# Mutating an antibody against a Lysinibacillus DUF3221 protein

The target is a DUF3221 domain-containing protein from Lysinibacillus. The site facing our antibody Fv consists mostly of strands and loops, mixing hydrophobic and charged side chains.

Target sequence: MKQYFILSFFITVILFAGCTDPNQRNITEPVLNWNGYNYIVTNEPITQDQIEEKIGEITKETTVLPTKHEEGYRLKTGVNIYIIKGEEISSDIDSIMAIEIEGEFKVVRRIVGIN

Starting antibody: VH: EVQLVESGGGLVQPGGSLRLSCAASGFAFILRDMNWVRQAPGKGLEWVGEILDKFLGYTTHYAESVKGRFTISRDDSKNSLYLQMNSLKTEDTAVYYCARAILNFVGSYPHLVGFDPWGQGTTVTVSS VL: DIVMTQTPLSLSVTPGQPASISCKSSQSLLNSYGKQLLNWVLQKPGQSPQRLIYEASRRHSGVPDRFSGSGSGTDFTLKISRVEAEDVGVYYCMQSLDLPTFGQGTKLEIK

Co-folded model of the target and the binder:
Amino acid sequence: MKQYFILSFFITVILFAGCTDPNQRNITEPVLNWNGYNYIVTNEPITQDQIEEKIGEITKETTVLPTKHEEGYRLKTGVNIYIIKGEEISSDIDSIMAIEIEGEFKVVRRIVGIN
Amino acid sequence: EVQLVESGGGLVQPGGSLRLSCAASGFAFILRDMNWVRQAPGKGLEWVGEILDKFLGYTTHYAESVKGRFTISRDDSKNSLYLQMNSLKTEDTAVYYCARAILNFVGSYPHLVGFDPWGQGTTVTVSS
Amino acid sequence: DIVMTQTPLSLSVTPGQPASISCKSSQSLLNSYGKQLLNWVLQKPGQSPQRLIYEASRRHSGVPDRFSGSGSGTDFTLKISRVEAEDVGVYYCMQSLDLPTFGQGTKLEIK
Repeated sequence: MKQYFILSFFITVILFAGCTDPNQRNITEPVLNWNGYNYIVTNEPITQDQIEEKIGEITKETTVLPTKHEEGYRLKTGVNIYIIKGEEISSDIDSIMAIEIEGEFKVVRRIVGIN
Repeated sequence: EVQLVESGGGLVQPGGSLRLSCAASGFAFILRDMNWVRQAPGKGLEWVGEILDKFLGYTTHYAESVKGRFTISRDDSKNSLYLQMNSLKTEDTAVYYCARAILNFVGSYPHLVGFDPWGQGTTVTVSS
Repeated sequence: DIVMTQTPLSLSVTPGQPASISCKSSQSLLNSYGKQLLNWVLQKPGQSPQRLIYEASRRHSGVPDRFSGSGSGTDFTLKISRVEAEDVGVYYCMQSLDLPTFGQGTKLEIK
């Protein structure tokens, strides 16, 4: 009846997370900041013919949700940011843009209440 | 200018059929979830149904009052939303609005937070 | 279906005075991410509906700050701190936790 002790590591890892931004929890997708507003990268593909123009690029990769213009959470510096044909960028919740990741264009959508 | 314009309303007998159209302009229609909402004369708003974008397989959902009788479709090449109404009843008499969904995200999970814009509406009258 | 009940169904307000509209749902509108999925819509006379409030308390873009929403669970309130002539219309609450359903509407008039 001598058997292995099952050691759970799941609890010990959590004990050191006390300094993280509480609004960061549950976000695993990449997020960019544009003019102080956060946009989540979706898996929605978009084709180049729907892209109007490049408007910027990620200038800093962050380890928490970004708070400054052109910062990116889980986005490398130099990732290009684009305007979508027929869309206007605004502070409104329905504002959308596009980015290029690994040669594919993806839609990014405003998120509110997570900062 | 972001705009939705409904058409195809009219007078139809009970048991008849009618097809409504909604022309969209001023936004990337292919990237947006679209909805139908109706308002019976002197009554409140009633959600009719939705169609999601191409990425979500054009999935549709309907209010129980219209399920099995109404079909929502879209043609992204024409920036157009459609409502096929079959087996019409007098209680389907209403102004029908098309509306663009407004979504907020928590992670990758969207939830509906309203509609903008709404069209001007088209009137359907089901009467003997 | 989630049933939405508004009170009052009609109110008349002197210009510059506050107004308050109650909305009750047949079940909690709190989703698993901590959001209250209650929205407010205004339909002005002769116009299509327009968005006002989402997630119980957040104003949509362009909505004046005299409009405020509050509440949680099953009980929600829309307040207008100082009613203006342009606020006349029918106010609807709408839940979006499940397939959307609206309250009956509250008609706001100026007296």

Antibody residues are marked HC (heavy chain) or LC (light chain), and unmarked residues are the target's. Numbering is sequential along each chain. Every structure and effect on binding here is computed, not measured. Each design is compared with the parent sequence, the best so far.

## HC G to K at position 107

HC G107 only grazes I27, E29, I40 and I114. Is lysine a neutral change for binding?

Prediction: No, it's detrimental. Lysine rests against N26 and I27, but the antibody shifts, losing packing at V112 and I114. The loop may need glycine's small size or flexibility.

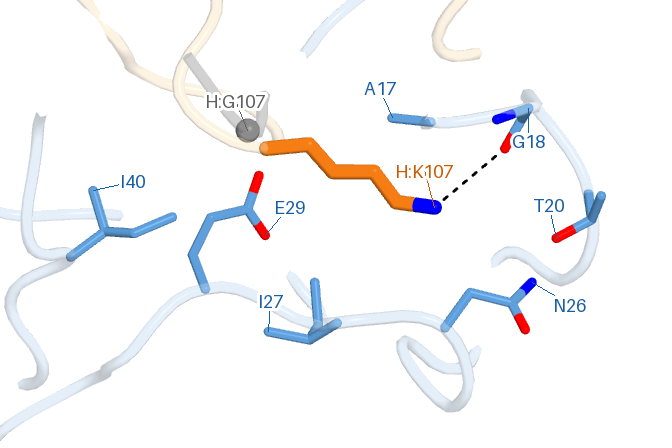
HC G to K at position 107 near N26 and I27, parent overlaid on the new pose, with the old residue gray, the new orange and target residues blue. Only one of the repeated predictions is pictured each time, with dashes for its possible hydrogen bonds; the description keeps to bonds found in a majority of the models.

## HC R to S at position 32 and L to G at position 103

HC R32 forms a salt bridge with E87, hydrogen-bonds to D94's backbone and lies against I96. HC L103 brushes I93. Before ordering this pair, should we expect it to hurt binding?

Prediction: Yes, badly. No reliable complex emerges. Losing arginine's contacts is a plausible cause, though either mutation could contribute.

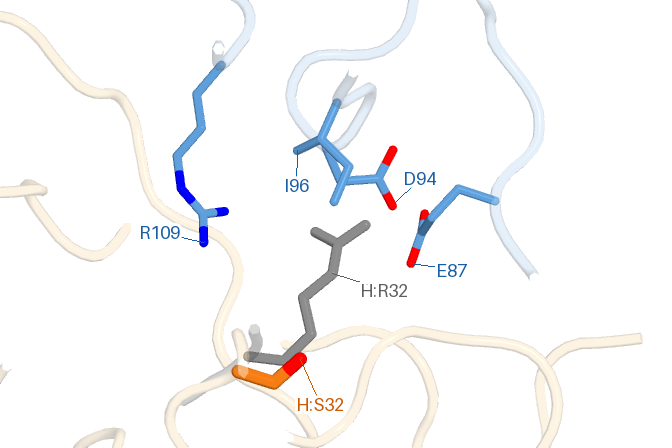
HC R to S at position 32, with E87, D94 and I96.

## HC A to I at position 28 and F to H at position 55

HC A28 contacts E87, while HC F55 covers N43, E44 and P45. Gain, loss or wash?

Prediction: Loss. Isoleucine adds Q50 and I84, but histidine misses N43, and HC L31 leaves I84 and I96. The lost packing may outweigh the new.

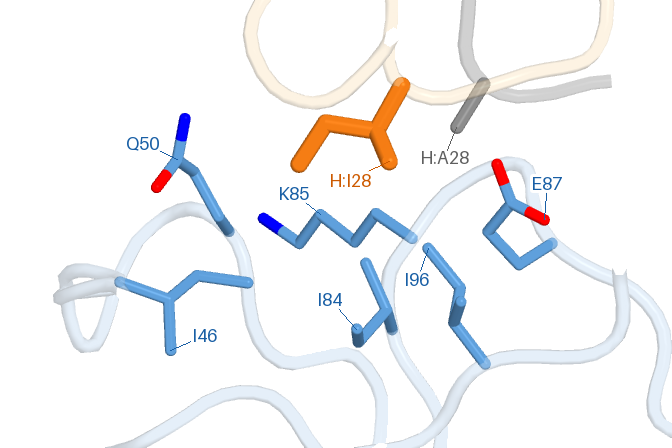
HC A to I at position 28, with Q50, I84 and E87.

## HC N to Y at position 104

HC N104 sits against I93 and V112 and hydrogen-bonds to V112's backbone. Tyrosine would impair recognition: true?

Prediction: True, severely. Tyrosine touches both residues but loses the side-chain hydrogen bond, and its neighbors release I40 and I114. Asparagine's compact amide probably fits where a ring cannot.

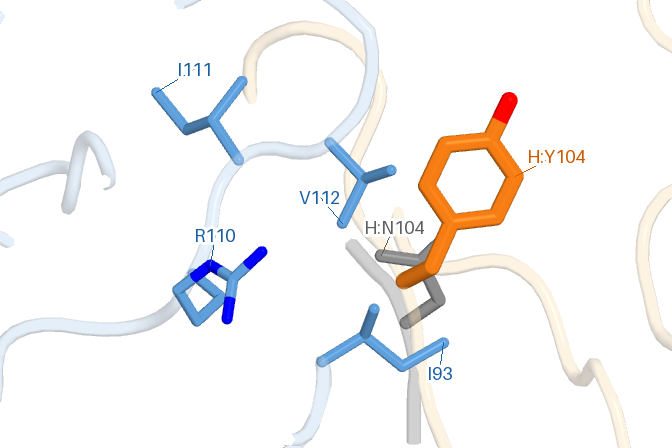
HC N to Y at position 104, with I93 and V112.

## LC Y to F at position 54

Framework residue LC Y54 leans on I93. Is removing its hydroxyl neutral?

Prediction: Yes, about neutral, and the parent sequence stays. Phenylalanine touches I93 and V112, suggesting that the ring is sufficient.

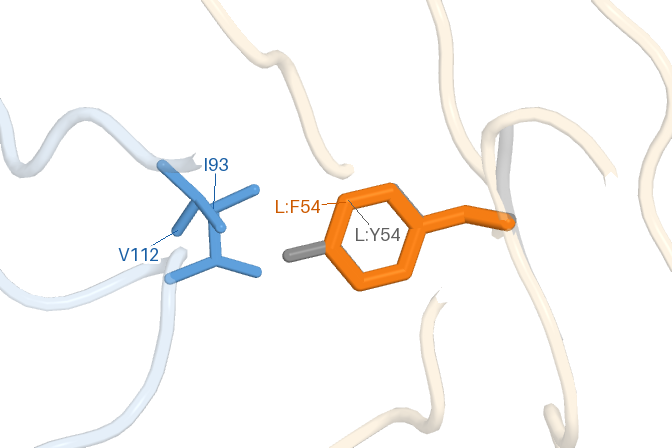
LC Y to F at position 54 near I93 and V112, parent overlaid on the new pose.

## HC F to N at position 27

HC F27, in CDR-H1, only skims G86 and E87. Does asparagine hurt binding?

Prediction: Yes, greatly, and the antibody's placement becomes uncertain. Such light contacts don't explain this; the ring may support the loop's shape.

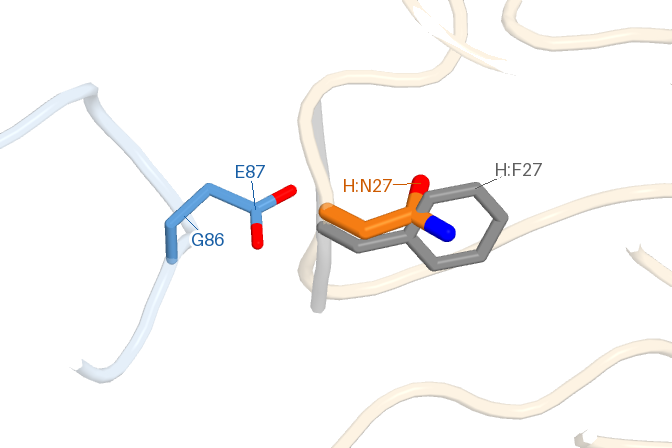
HC F to N at position 27, with G86 and E87.

## HC R to K at position 32

This mutation preserves the charge of HC R32, which engages E87, D94 and I96. Quick check: gain, loss or wash?

Prediction: Loss. Lysine keeps the E87 salt bridge but gives up D94 and I96. Charge alone seems unable to replace arginine's broad hydrogen-bonding tip.

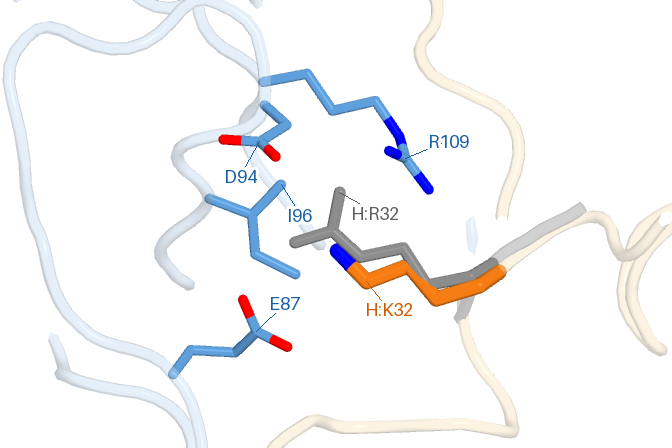
HC R to K at position 32, with E87, D94 and I96.

## HC N to F at position 104 and LC Y to T at position 54

Both original residues touch I93, and HC N104 also bonds to V112's backbone. Is it true that this pair would impair recognition?

Prediction: True, by a wide margin. The antibody shifts, phenylalanine keeps only V112 packing, and threonine makes no lasting contact. The missing hydrogen bond and light-chain ring could both matter.

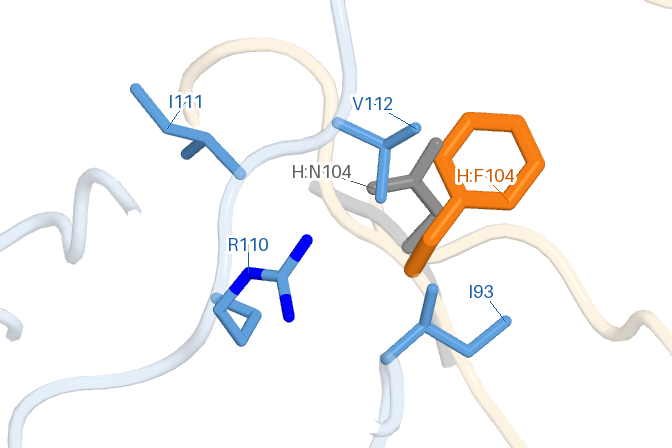
HC N to F at position 104, with I93 and V112.

## HC N to W at position 104

Here the largest side chain replaces the amide bonded to V112. Is that neutral?

Prediction: No, it's highly detrimental. The antibody cannot be placed with confidence, consistent with a position that needs a small polar group.

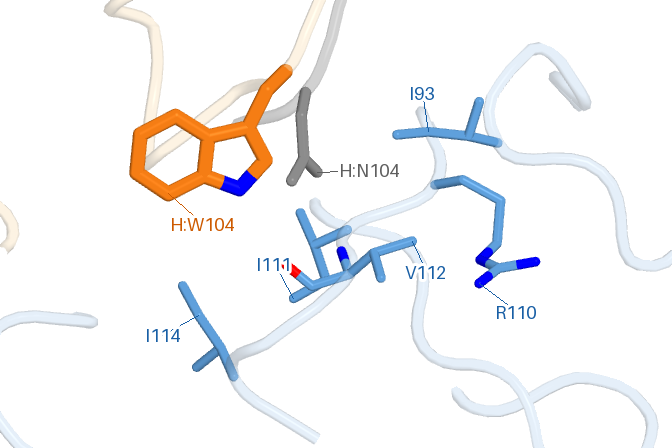
HC N to W at position 104 near I93 and V112, overlaid on the parent's pose.

## HC R to M at position 32

Methionine is long but uncharged, and replaces the arginine contacting E87, D94 and I96. Before it goes on the order sheet, does binding suffer?

Prediction: Yes, heavily, with no dependable pose. Lysine's milder loss suggests that positive charge does much of the work here.

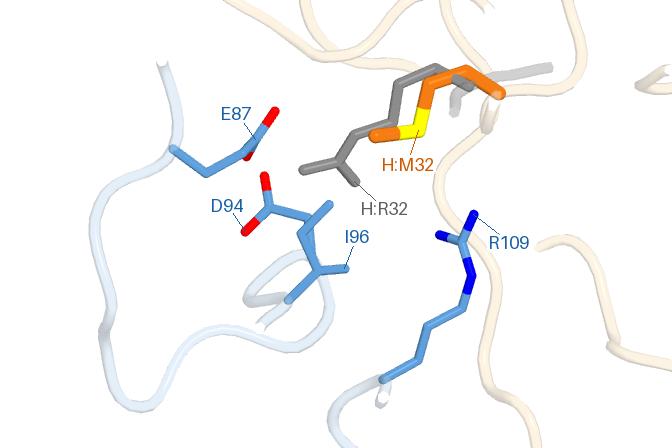
HC R to M at position 32, with E87, D94 and I96.

## HC V to Y at position 106

HC V106, in CDR-H3, rests on I114. Is tyrosine a gain, a loss or a wash?

Prediction: Gain, and this becomes the parent sequence. Tyrosine spans I111, G113 and I114. Covering more hydrophobic surface probably outweighs the hydrogen bonds lost elsewhere, to E29 and G113.

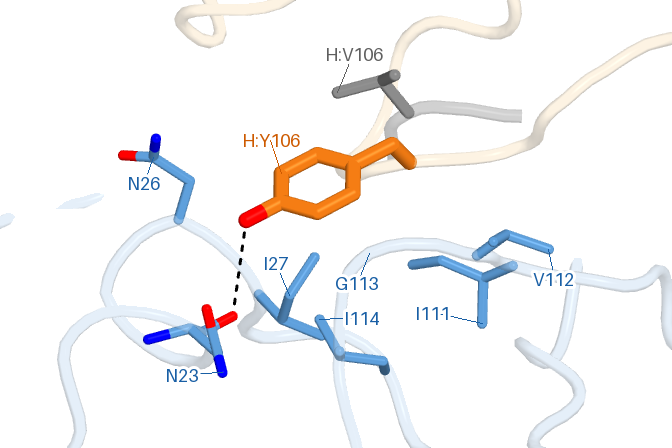
HC V to Y at position 106, with I111, G113 and I114.

## HC G to S at position 57 and F to Y at position 105

HC G57 has no consistent target contact. HC F105 touches I40, T42 and R109 and shares a backbone hydrogen bond with R110. These mutations would impair recognition: true?

Prediction: Not true; recognition improves, and both carry forward. Tyrosine leaves I40 and T42 but adds a hydrogen bond to R109, while a shift brings HC D33 and HC L52 against K2. These contacts may help, though serine, still without a target partner, could act through loop shape.

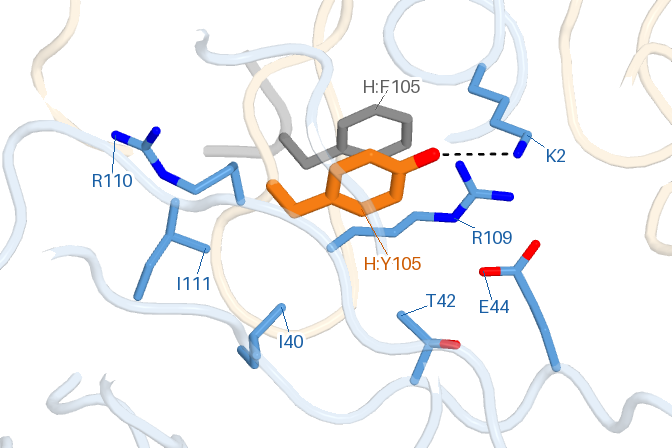
HC F to Y at position 105, with K2, R109 and R110.

## HC F to S at position 27

HC F27 still only brushes G86 and E87. Is serine a neutral replacement?

Prediction: No, it's detrimental. Serine brushes the same residues, but HC I102 loses D94 and HC P110 loses K2. This again hints at a structural role for the ring.

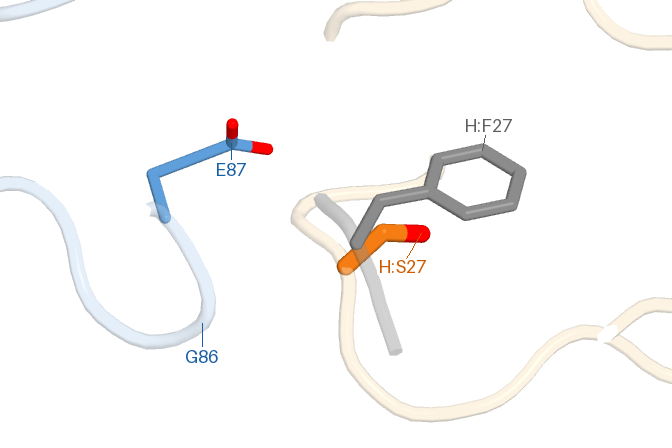
HC F to S at position 27, with G86 and E87.

## HC R to Y at position 100

HC R100, at the base of CDR-H3, forms a salt bridge with D94. Would tyrosine hurt binding?

Prediction: Yes, sharply. Tyrosine touches and hydrogen-bonds to D94, while HC I102 loses its contact there. A neutral hydroxyl seems a poor substitute for the charge pair.

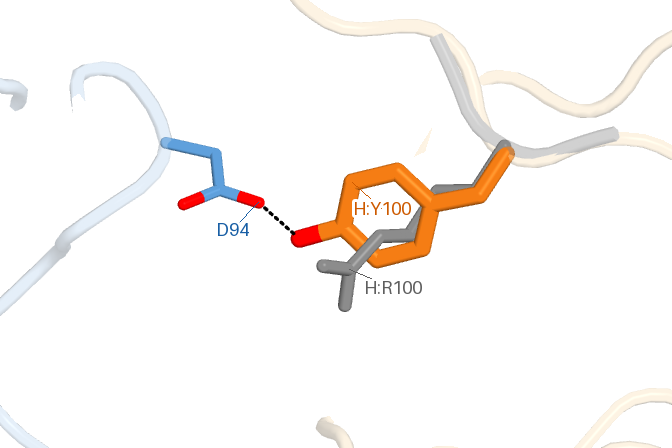
HC R to Y at position 100, with D94.

## HC F to I at position 55

HC F55, in CDR-H2, lies across N43, E44 and P45. Gain, loss or wash with isoleucine?

Prediction: Loss. Isoleucine reaches only E44. A broad, flat ring likely covers this loop better than a branched chain.

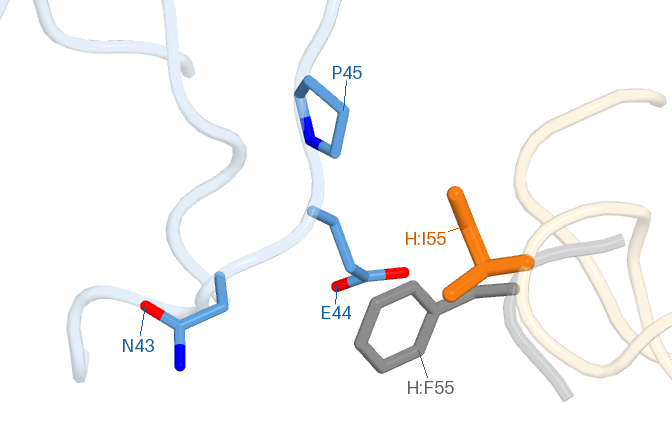
HC F to I at position 55, with N43, E44 and P45.

## HC N to L at position 104 and LC S to N at position 32

HC N104 holds V112's backbone, and LC S32 grazes D21. The pair would impair recognition: true?

Prediction: True, strongly. In a shifted pose, leucine meets R110, I111 and V112 without the side-chain hydrogen bond, and LC N32 meets I14. Leucine is near asparagine in size, which points to polarity, though the light-chain mutation may share the blame.

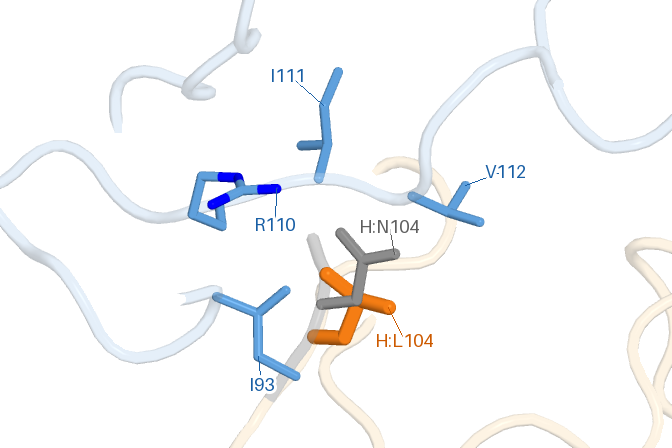
HC N to L at position 104, with R110, I111 and V112.

## HC D to R at position 53

HC D53, in CDR-H2, forms salt bridges with K2 and R109 but sits near the negative E44. Is reversing its charge neutral for binding?

Prediction: No, it's beneficial, and the mutation is kept. Arginine lies against E44 and forms a salt bridge with it. The antibody shifts, losing K2 contacts while HC Y105 gains I40. Pairing with E44 apparently outweighs repulsion from nearby R109.

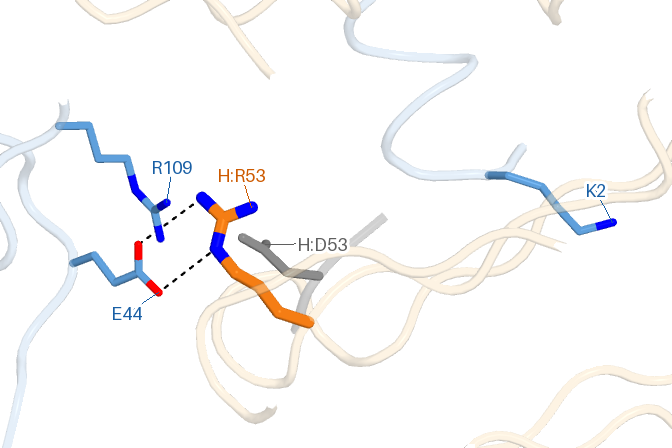
HC D to R at position 53, with K2, E44 and R109.

## What this target wants from a binder

The best design carries four HC mutations: D to R at position 53, G to S at position 57, F to Y at position 105 and V to Y at position 106. It is predicted to bind far better than the start, with a confidently modelled interface.

Final antibody: VH: EVQLVESGGGLVQPGGSLRLSCAASGFAFILRDMNWVRQAPGKGLEWVGEILRKFLSYTTHYAESVKGRFTISRDDSKNSLYLQMNSLKTEDTAVYYCARAILNYYGSYPHLVGFDPWGQGTTVTVSS VL: DIVMTQTPLSLSVTPGQPASISCKSSQSLLNSYGKQLLNWVLQKPGQSPQRLIYEASRRHSGVPDRFSGSGSGTDFTLKISRVEAEDVGVYYCMQSLDLPTFGQGTKLEIK

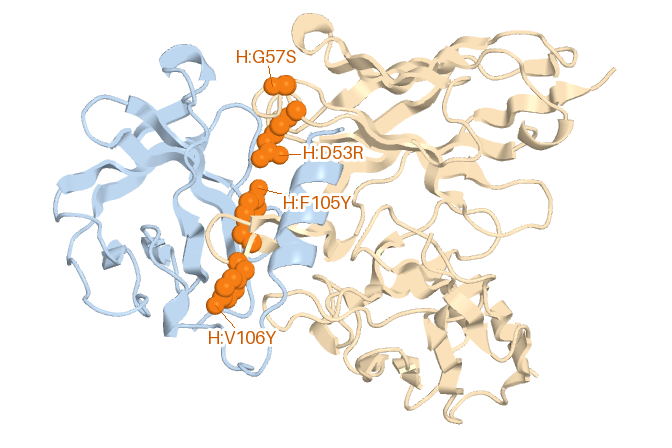
The final complex, with the target pale blue, the antibody pale orange and mutated side chains as orange spheres.

The predictions favor arginines facing the site's acidic residues: HC R32 at E87, HC R100 at D94 and HC R53 at E44. They also favor the small amide of HC N104 against V112's backbone.

Aromatic rings supply much of the packing. In the final model, HC F55 covers N43 through P45, HC Y105 meets I40 and R109, and HC Y106 settles against I27 and I114. The benefit of HC Y105 is seen only together with HC S57. At LC position 54, tyrosine and phenylalanine serve about equally.

The predictions argue against aromatic or aliphatic replacements for HC N104, small polar residues in place of HC F27, lysine in place of HC G107, and giving up HC F55, HC R100 or HC R32, where even lysine falls short.